The binder we followed covered one continuous patch on a PemK-like, MazF-like toxin from Nocardia. Toxins of this family typically cut RNA. Part of the patch was strand: Thr5, Trp11, Gln16 and Leu82. The rest was a loop around Thr84 and Asp85, then a helix carrying Pro86, Lys87, Leu89, Ala90 and Arg93. So the surface offered an aromatic ring, some greasy ground and a positive charge.

Everything here, structures and verdicts on binding alike, was computed and not measured.

Target sequence: MKTFTTAKNVWLAVGQLWTDIYRDGTRVLLVTDFAEPTTDAKGRARCQVSYRVVVRDGAQTTSARVQRIDADRLADPKLYALVTDPKLLAWVRGVQA

The binder was a minibinder whose second and third helices, with the loop between them, faced the toxin. Phe23 and Leu26 lay on Trp11, Asp33 bonded to Thr84 and the backbone of Asp85, and Val47 and Leu51 lay against the target's helix.

Starting binder sequence: MILKEIFRKLREFRRLAKKNPQFRQLYRAFRRDGISLPGVPEPVQEVFLELLEVYIEEAKKQQ

Structure prediction before any mutation:
Amino acid sequence: MKTFTTAKNVWLAVGQLWTDIYRDGTRVLLVTDFAEPTTDAKGRARCQVSYRVVVRDGAQTTSARVQRIDADRLADPKLYALVTDPKLLAWVRGVQA
Amino acid sequence: MILKEIFRKLREFRRLAKKNPQFRQLYRAFRRDGISLPGVPEPVQEVFLELLEVYIEEAKKQQ
Repeated sequence: MKTFTTAKNVWLAVGQLWTDIYRDGTRVLLVTDFAEPTTDAKGRARCQVSYRVVVRDGAQTTSARVQRIDADRLADPKLYALVTDPKLLAWVRGVQA
Repeated sequence: MILKEIFRKLREFRRLAKKNPQFRQLYRAFRRDGISLPGVPEPVQEVFLELLEVYIEEAKKQQ
């Protein structure tokens, strides 16, 4: 399992679901890959996180489009939250009640 | 039952997160969302437990 831990100790891994909170939770992102970490001009480790949008505006999507986000941005608690809500997890994974 | 297993696993994850701060935010999210589990069907509880077990195993590898 590919993983990356940010400088602020946020652990990211393939298979995680994240929802945006700065956009009223309109998307759920599925983490699919990590790029090779790099070092910025200030010596900080950087990592691009590959993801797919699996929920948009309350509806599941089958888009195959892979998008990328900086790991520090995905891990920013003002912008995104890890999905642990059991109803949302079950819904995205196709588990029927 | 599944709920007893889930709460046992949450206690284990709490101990692991105390030793490894990178999992503390994650533990708190699982604990918060675990409050609603008695009100949801068992297949939904199983999805939660499965994910919790993945994170427990990863936390053990980081010790």

Each variant was built on the parent sequence, meaning the best design so far.

### Leu26, Glu50 and Glu58

The first variant carried L26W, E50T and E58M. Against the parent sequence, the predicted binding advantage went to the parent, by a wide margin. Leu26 had rested on the target's Trp11 and Leu82, Glu58 on Met1 and Trp11, while Glu50 only grazed Arg93. The model found no dependable pose for the variant. Tryptophan's bulk may have been too much for Leu26's place, but the three changes weren't separated. The parent stayed.

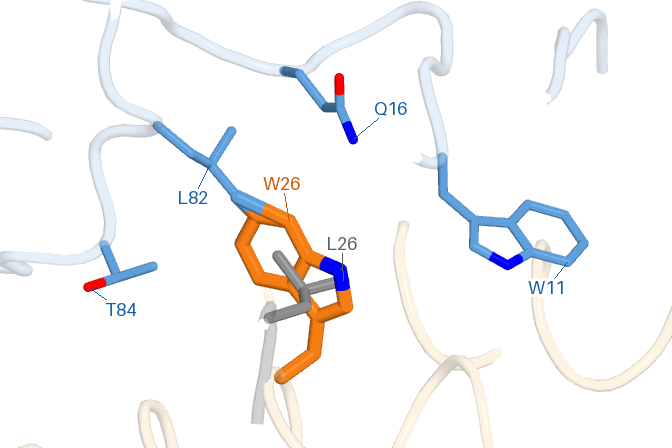
L26W beside the target's Trp11, Gln16, Leu82 and Thr84, with the old side chain gray, the new one orange and the target blue. Throughout, dashed lines are the polar contacts of just the one model drawn; some don't hold up in repeat predictions, and the text doesn't count them.

### Gly34, Val40 and Val47

Next came G34A, V40L and V47N. Together they were predicted to raise affinity for the target by a large step. Val47, on helix 3, had touched Leu89, Ala90 and Val95; Asn47 instead hydrogen-bonded to Arg93 and kept Val95. Leu40, in the loop, reached Pro86 as well as Lys87. Residue 34 had no steady contact either way. A polar side chain plausibly suits Arg93 better than valine does, though the gain belongs to the set. This variant became the parent sequence.

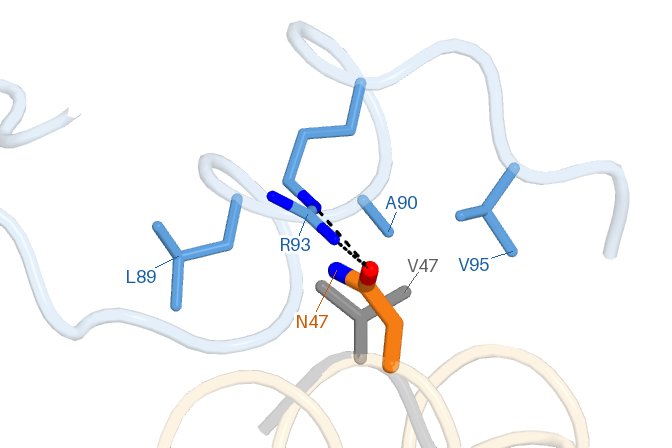
V47N beside the target's Leu89, Ala90, Arg93 and Val95.

### Phe23, Asn47 and Glu50

This variant combined F23N, N47F and E50I. In the model it behaved as a badly compromised binder. In the parent, Phe23 lay on Trp11, Asn47 bonded to Arg93, and Glu50 now formed a salt bridge with that same arginine. The variant settled into no trustworthy pose. Both polar partners of Arg93 had become greasy, which probably left its charge poorly answered. The parent was kept.

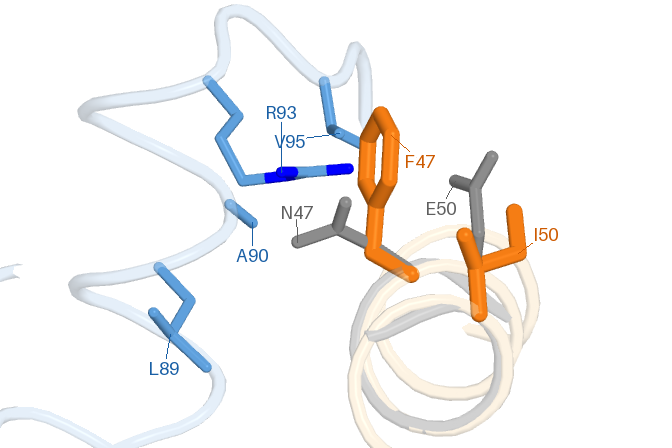
N47F and E50I laid onto the earlier design's pose, near the target's Leu89, Ala90, Arg93 and Val95.

### Phe23 and Asp33

Here the changes were F23Y and D33L, both on helix 2. The pair seemed to diminish predicted affinity greatly. Asp33 had hydrogen-bonded to Thr84 and to the backbone of Asp85, and Phe23 had covered Trp11. No reliable pose emerged for the variant. Leucine can't form side-chain hydrogen bonds, a likely part of the loss, although F23Y came along too. The parent stood.

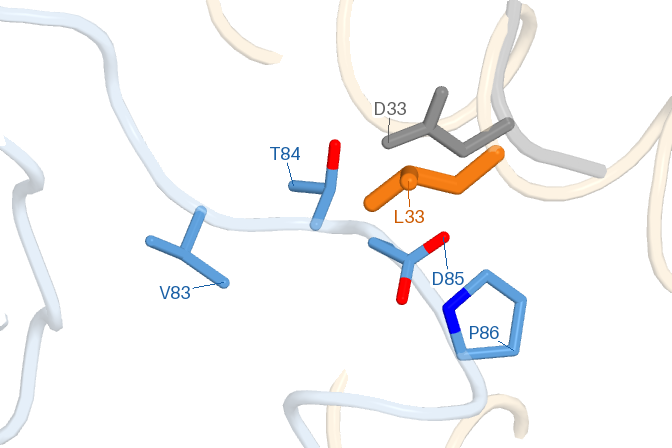
D33L laid onto the earlier design's pose, near the target's Val83, Thr84, Asp85 and Pro86.

### Pro41 and Glu50

The changes were P41E, in the loop, and E50A, on helix 3. Model output for the pair was strongly impaired binding to the target. Pro41 had sat against the target's Ala97, and Glu50 had paired with Arg93. The variant's placement was too uncertain to read new contacts. Alanine has no charge to offer Arg93, so a lost salt bridge may have contributed. Nothing was carried forward.

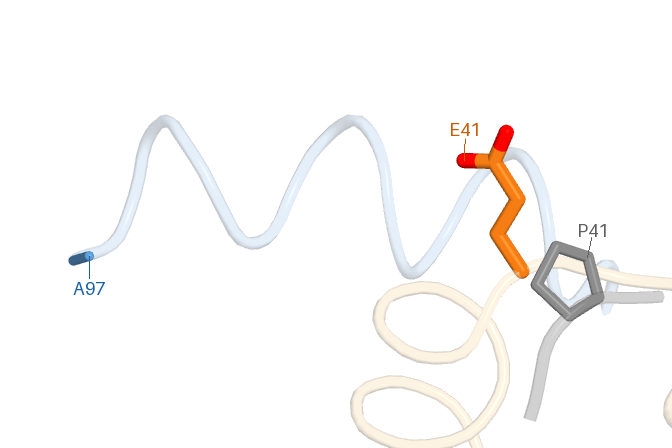
P41E beside the target's Ala97.

### Phe48 and Glu50

Next, F48K and E50M, both on helix 3. In predicted binding, the parent sequence held a large advantage over this variant. Phe48 had lain on the target's Pro86, with Glu50 again bridging to Arg93. The model couldn't place the variant with confidence. Lysine put a charge where an aromatic ring had met proline, and methionine removed a charge facing arginine; either could have hurt. The parent remained.

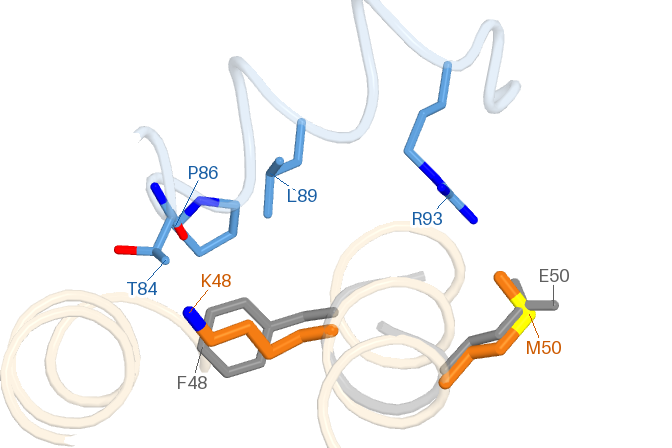
F48K and E50M laid onto the earlier design's pose, near the target's Thr84, Pro86, Leu89 and Arg93.

### Gln25 and Leu26

Two neighbors on helix 2 changed together: Q25E and L26H. The variant was expected to raise affinity for the target, a clear gain. His26 kept Leu26's contacts with Trp11 and Leu82 and added a hydrogen bond to the backbone of Trp11. Glu25 only brushed Val10. Nearby, Gln22 and Trp11 joined backbone to backbone, and Tyr55 bonded to Gln16. Histidine can both stack and hydrogen-bond, which may be why it suited this spot. Both changes entered the parent sequence.

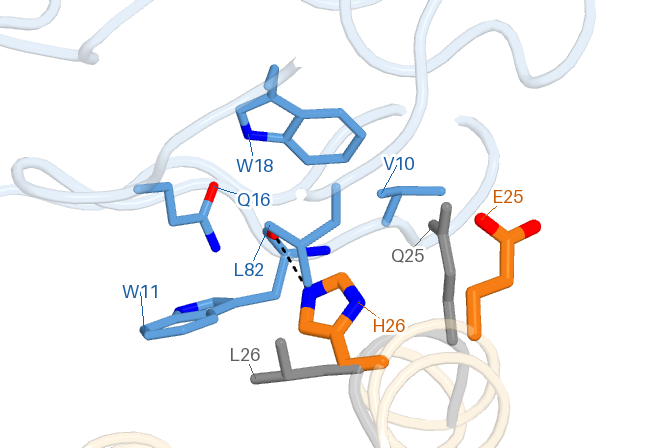
Q25E and L26H beside the target's Val10, Trp11, Gln16, Trp18 and Leu82.

### Glu50 and Gln62

This variant held E50D and Q62P, both on helix 3. It behaved as a severely compromised binder by prediction. In the parent's current pose, Glu50 touched Arg93 only lightly and Gln62 grazed Trp11; both contacts faded, and Ala29 lost its packing on Thr84. Aspartate keeps the charge but is shorter, so it may have fallen short of Arg93. Proline can also disturb a helix, so the cause stayed open. The parent was retained.

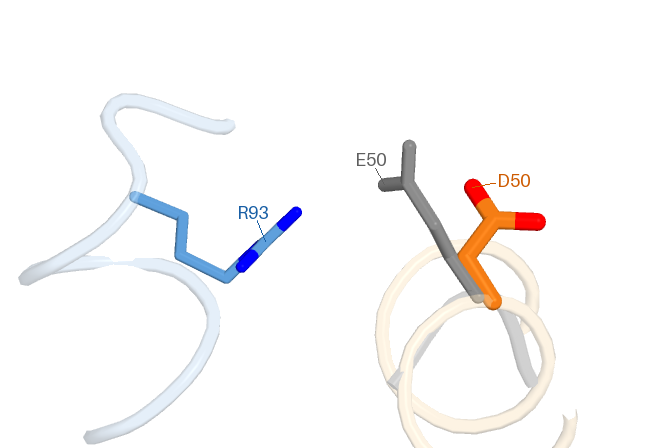
E50D beside the target's Arg93.

### Phe30, Asp33 and Pro41

The changes were F30P and D33P on helix 2, with P41Q in the loop. The set seemed to diminish predicted affinity, and heavily. Phe30 had covered Thr84, Asp33 had bonded to Thr84 and the Asp85 backbone, and Pro41 had met Ala97. The variant had no pose worth trusting. Proline fits poorly inside a helix, so two of them probably disrupted the very segment that met the target. The parent continued.

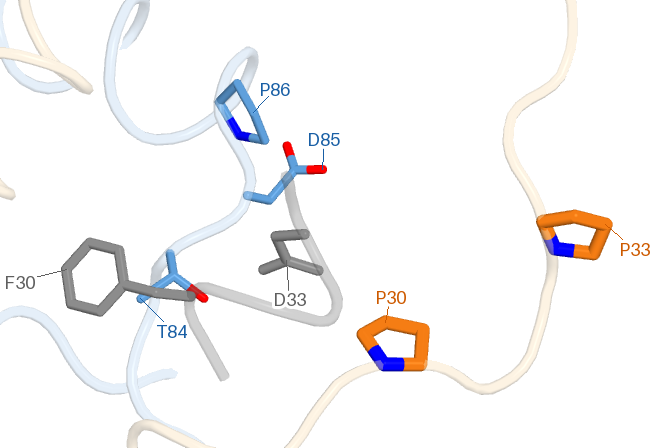
F30P and D33P laid onto the earlier design's pose, near the target's Thr84, Asp85 and Pro86.

### Pro21, Arg32 and Glu58

P21S, R32D and E58I were tried together. Model output showed strongly impaired binding to the target. Pro21 had made slight contact with Asn9, Arg32 with Leu82 and Thr84, and Glu58 had lain on Trp11. The modelled complex wasn't firm enough to show what replaced them. R32D reversed a charge near the interface, but those modest contacts don't explain so large a drop. The parent was unchanged.

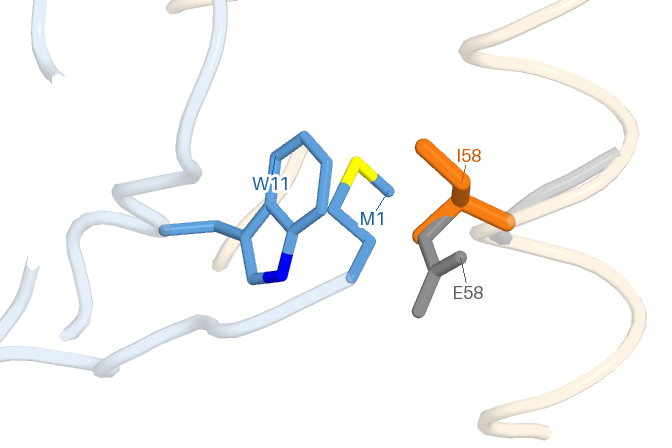
E58I laid onto the earlier design's pose, near the target's Met1 and Trp11.

### Ser36 and Leu51

The variant carried S36A and L51F. Against the parent sequence, predicted binding was a tie. Residue 36 only skimmed Pro86 before and after. Phe51, on helix 3, kept Leu89 and added Leu17 and Arg93, while Asn47 gained a bond to the backbone of Leu89. Against that, Gln22 lost its backbone bond with Trp11. The larger ring found more surface, but that may have been offset elsewhere. Neither change was adopted.

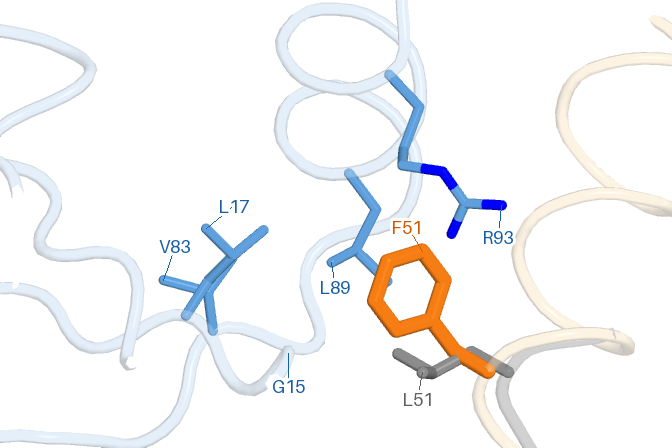
L51F beside the target's Gly15, Leu17, Val83, Leu89 and Arg93.

### Glu25 and Ile56

Now E25Q and I56V. The variant was expected to raise affinity for the target, again a clear gain. Residue 25 returned to the glutamine of the starting design, now beside His26, and lightly touched Val10, Trp18 and Ala75. His26 also came to rest on Trp18. Residue 56 had no steady contact in either form. A neutral side chain may sit more easily than a charged one on this largely nonpolar ground. Both changes joined the parent sequence.

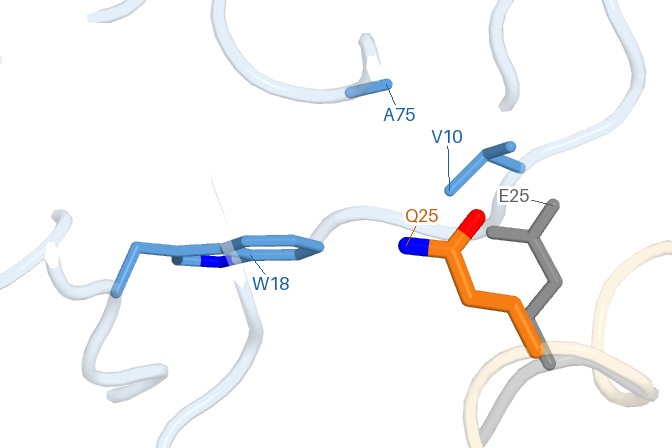
E25Q beside the target's Val10, Trp18 and Ala75.

### His26 and Leu51

This variant paired H26M with L51F. It behaved, by prediction, as a binder equivalent to the parent sequence. Met26 kept Leu82 but gave up Trp11, its backbone bond and Trp18. Gln22 moved from Thr5 to Val10. Phe51 again gained Leu17 and Arg93, and Val54 reached Trp11. New nonpolar contacts may have balanced the lost polar ones. The parent kept its place.

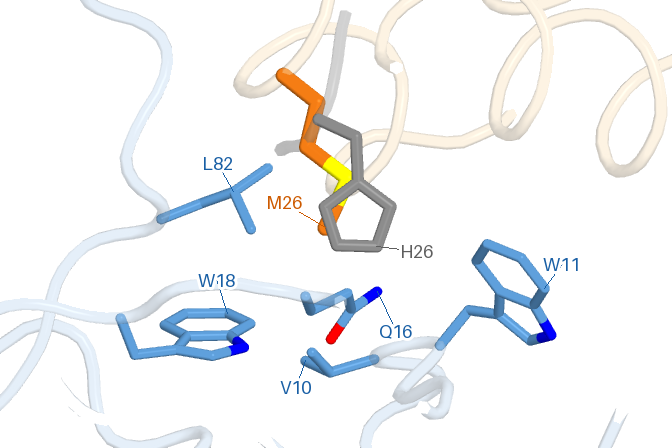
H26M beside the target's Val10, Trp11, Gln16, Trp18 and Leu82.

### Asp33, Asn47 and Leu51

D33N, N47G and L51F came together. They seemed to diminish predicted affinity by a large amount. Asn33 still bonded to Thr84 but lost the bond to the Asp85 backbone. Gly47 lost Arg93 and Val95 altogether, and Phe51 touched only Leu89 this time. Glycine has no side chain to reach Arg93, a probable part of the cost. The parent stayed.

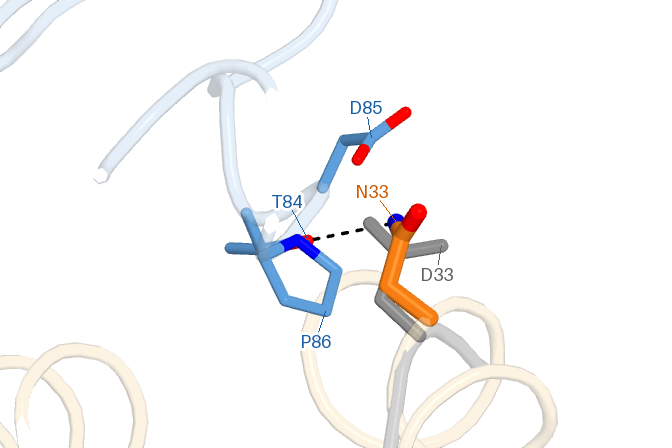
D33N beside the target's Thr84, Asp85 and Pro86.

### Gln25 and Asn47

The changes were Q25R and N47A. Model output was strongly impaired binding to the target. Arg25 actually gained contacts, lying on Trp18 and Pro77 and bonding to the backbones of Ala75 and Tyr80. Ala47 kept Val95 but lost Arg93, and His26 lost Trp18. Alanine can't hydrogen-bond through its side chain, so Arg93 likely went unsatisfied; the new arginine contacts evidently didn't compensate. The parent held.

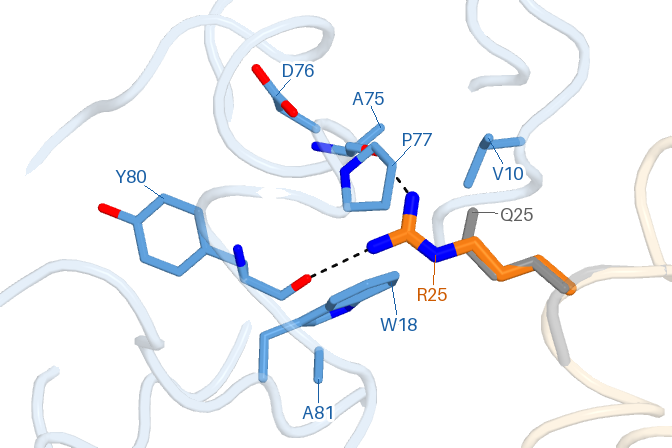
Q25R beside the target's Val10, Trp18, Ala75, Asp76, Pro77, Tyr80 and Ala81.

### Phe23 and His26

F23Y returned, this time with H26I. In predicted binding, the advantage lay heavily with the parent sequence. Tyr23 still covered Trp11. Ile26 kept Trp11 and Leu82 but lost the backbone bond and Trp18, and Tyr55 let go of Gln16 and Leu82. Tyrosine's added hydroxyl may be unwelcome where Phe23 sat, but the contacts can't settle which change did the harm. The parent was kept.

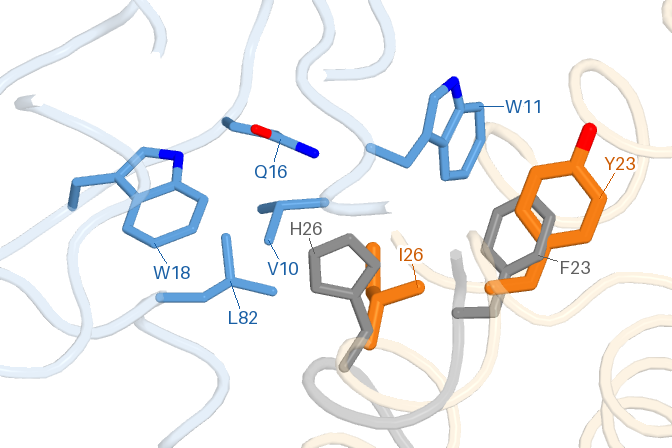
F23Y and H26I beside the target's Val10, Trp11, Gln16, Trp18 and Leu82.

### His26, Phe30 and Phe48

This variant combined H26M, F30M and F48V. It was expected to lower affinity for the target severely. Phe30 had rested on Thr84 and Phe48 on Pro86, with His26 at Trp11. No convincing pose was returned. Two aromatic rings had gone, and their lost surface probably mattered, since H26M had earlier been tolerated alongside L51F. The parent stood.

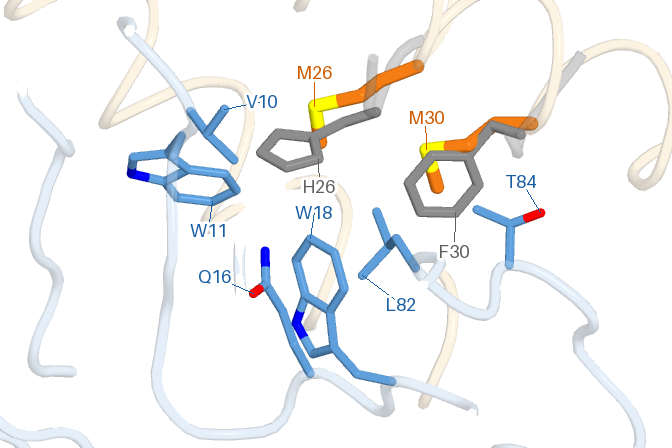
H26M and F30M beside the target's Val10, Trp11, Gln16, Trp18, Leu82 and Thr84.

### Asp33 and Val44

D33N appeared again, with V44T. The variant behaved as a badly compromised binder by prediction. Asn33 kept Thr84 but lost Asp85 entirely. Thr44, on helix 3, kept Pro86 and lost Ala90, while Pro41 came away from Ala97. Threonine is more polar than valine, perhaps a poorer match for this nonpolar spot. The parent sequence carried through.

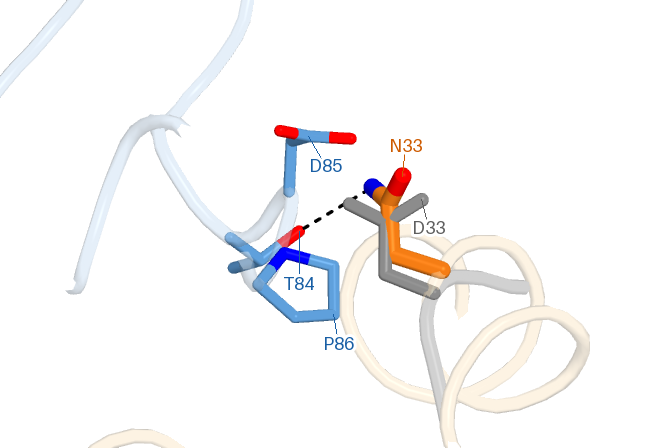
D33N beside the target's Thr84, Asp85 and Pro86.

### What this target wants

The best design overall was the parent after E25Q and I56V, and it was predicted to bind far better than the start. It differed from the start by L26H, G34A, V40L, V47N and I56V.

Final binder sequence: MILKEIFRKLREFRRLAKKNPQFRQHYRAFRRDAISLPGLPEPVQENFLELLEVYVEEAKKQQ

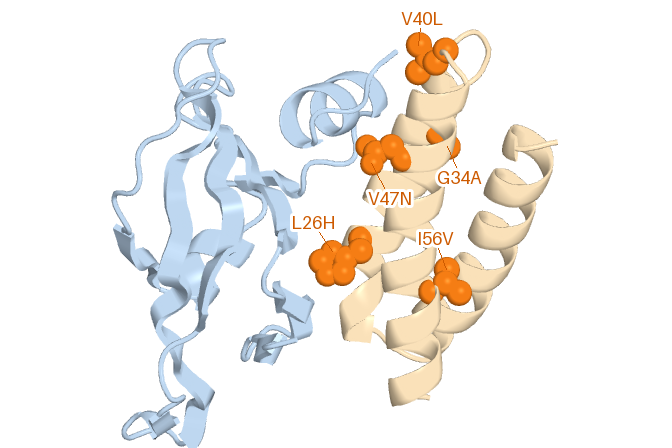
The whole final complex, target pale blue and binder pale orange, with side chains that differ from the start as orange spheres.

The predictions favor an aromatic, nonpolar residue at 23 against Trp11; asparagine and tyrosine both appeared only in much weaker variants. At 26, histidine served well, and methionine held level in one pairing. Position 25 looked best neutral and polar.

At 33, they favor aspartate, which reached both Thr84 and the Asp85 backbone; even asparagine came with heavy losses. Arg93 appears to want asparagine at 47 and glutamate at 50. Every replacement tried at 50 fared far worse, though never alone. Phenylalanine at 30 and 48, proline at 41 and valine at 44 are also best kept, while 51 accepted leucine or phenylalanine.

What the predictions advise against is proline within the helices, greasy residues facing Arg93, and charge in place of the rings. Since the changes always came in groups, each of these lessons is a leaning and not a proof.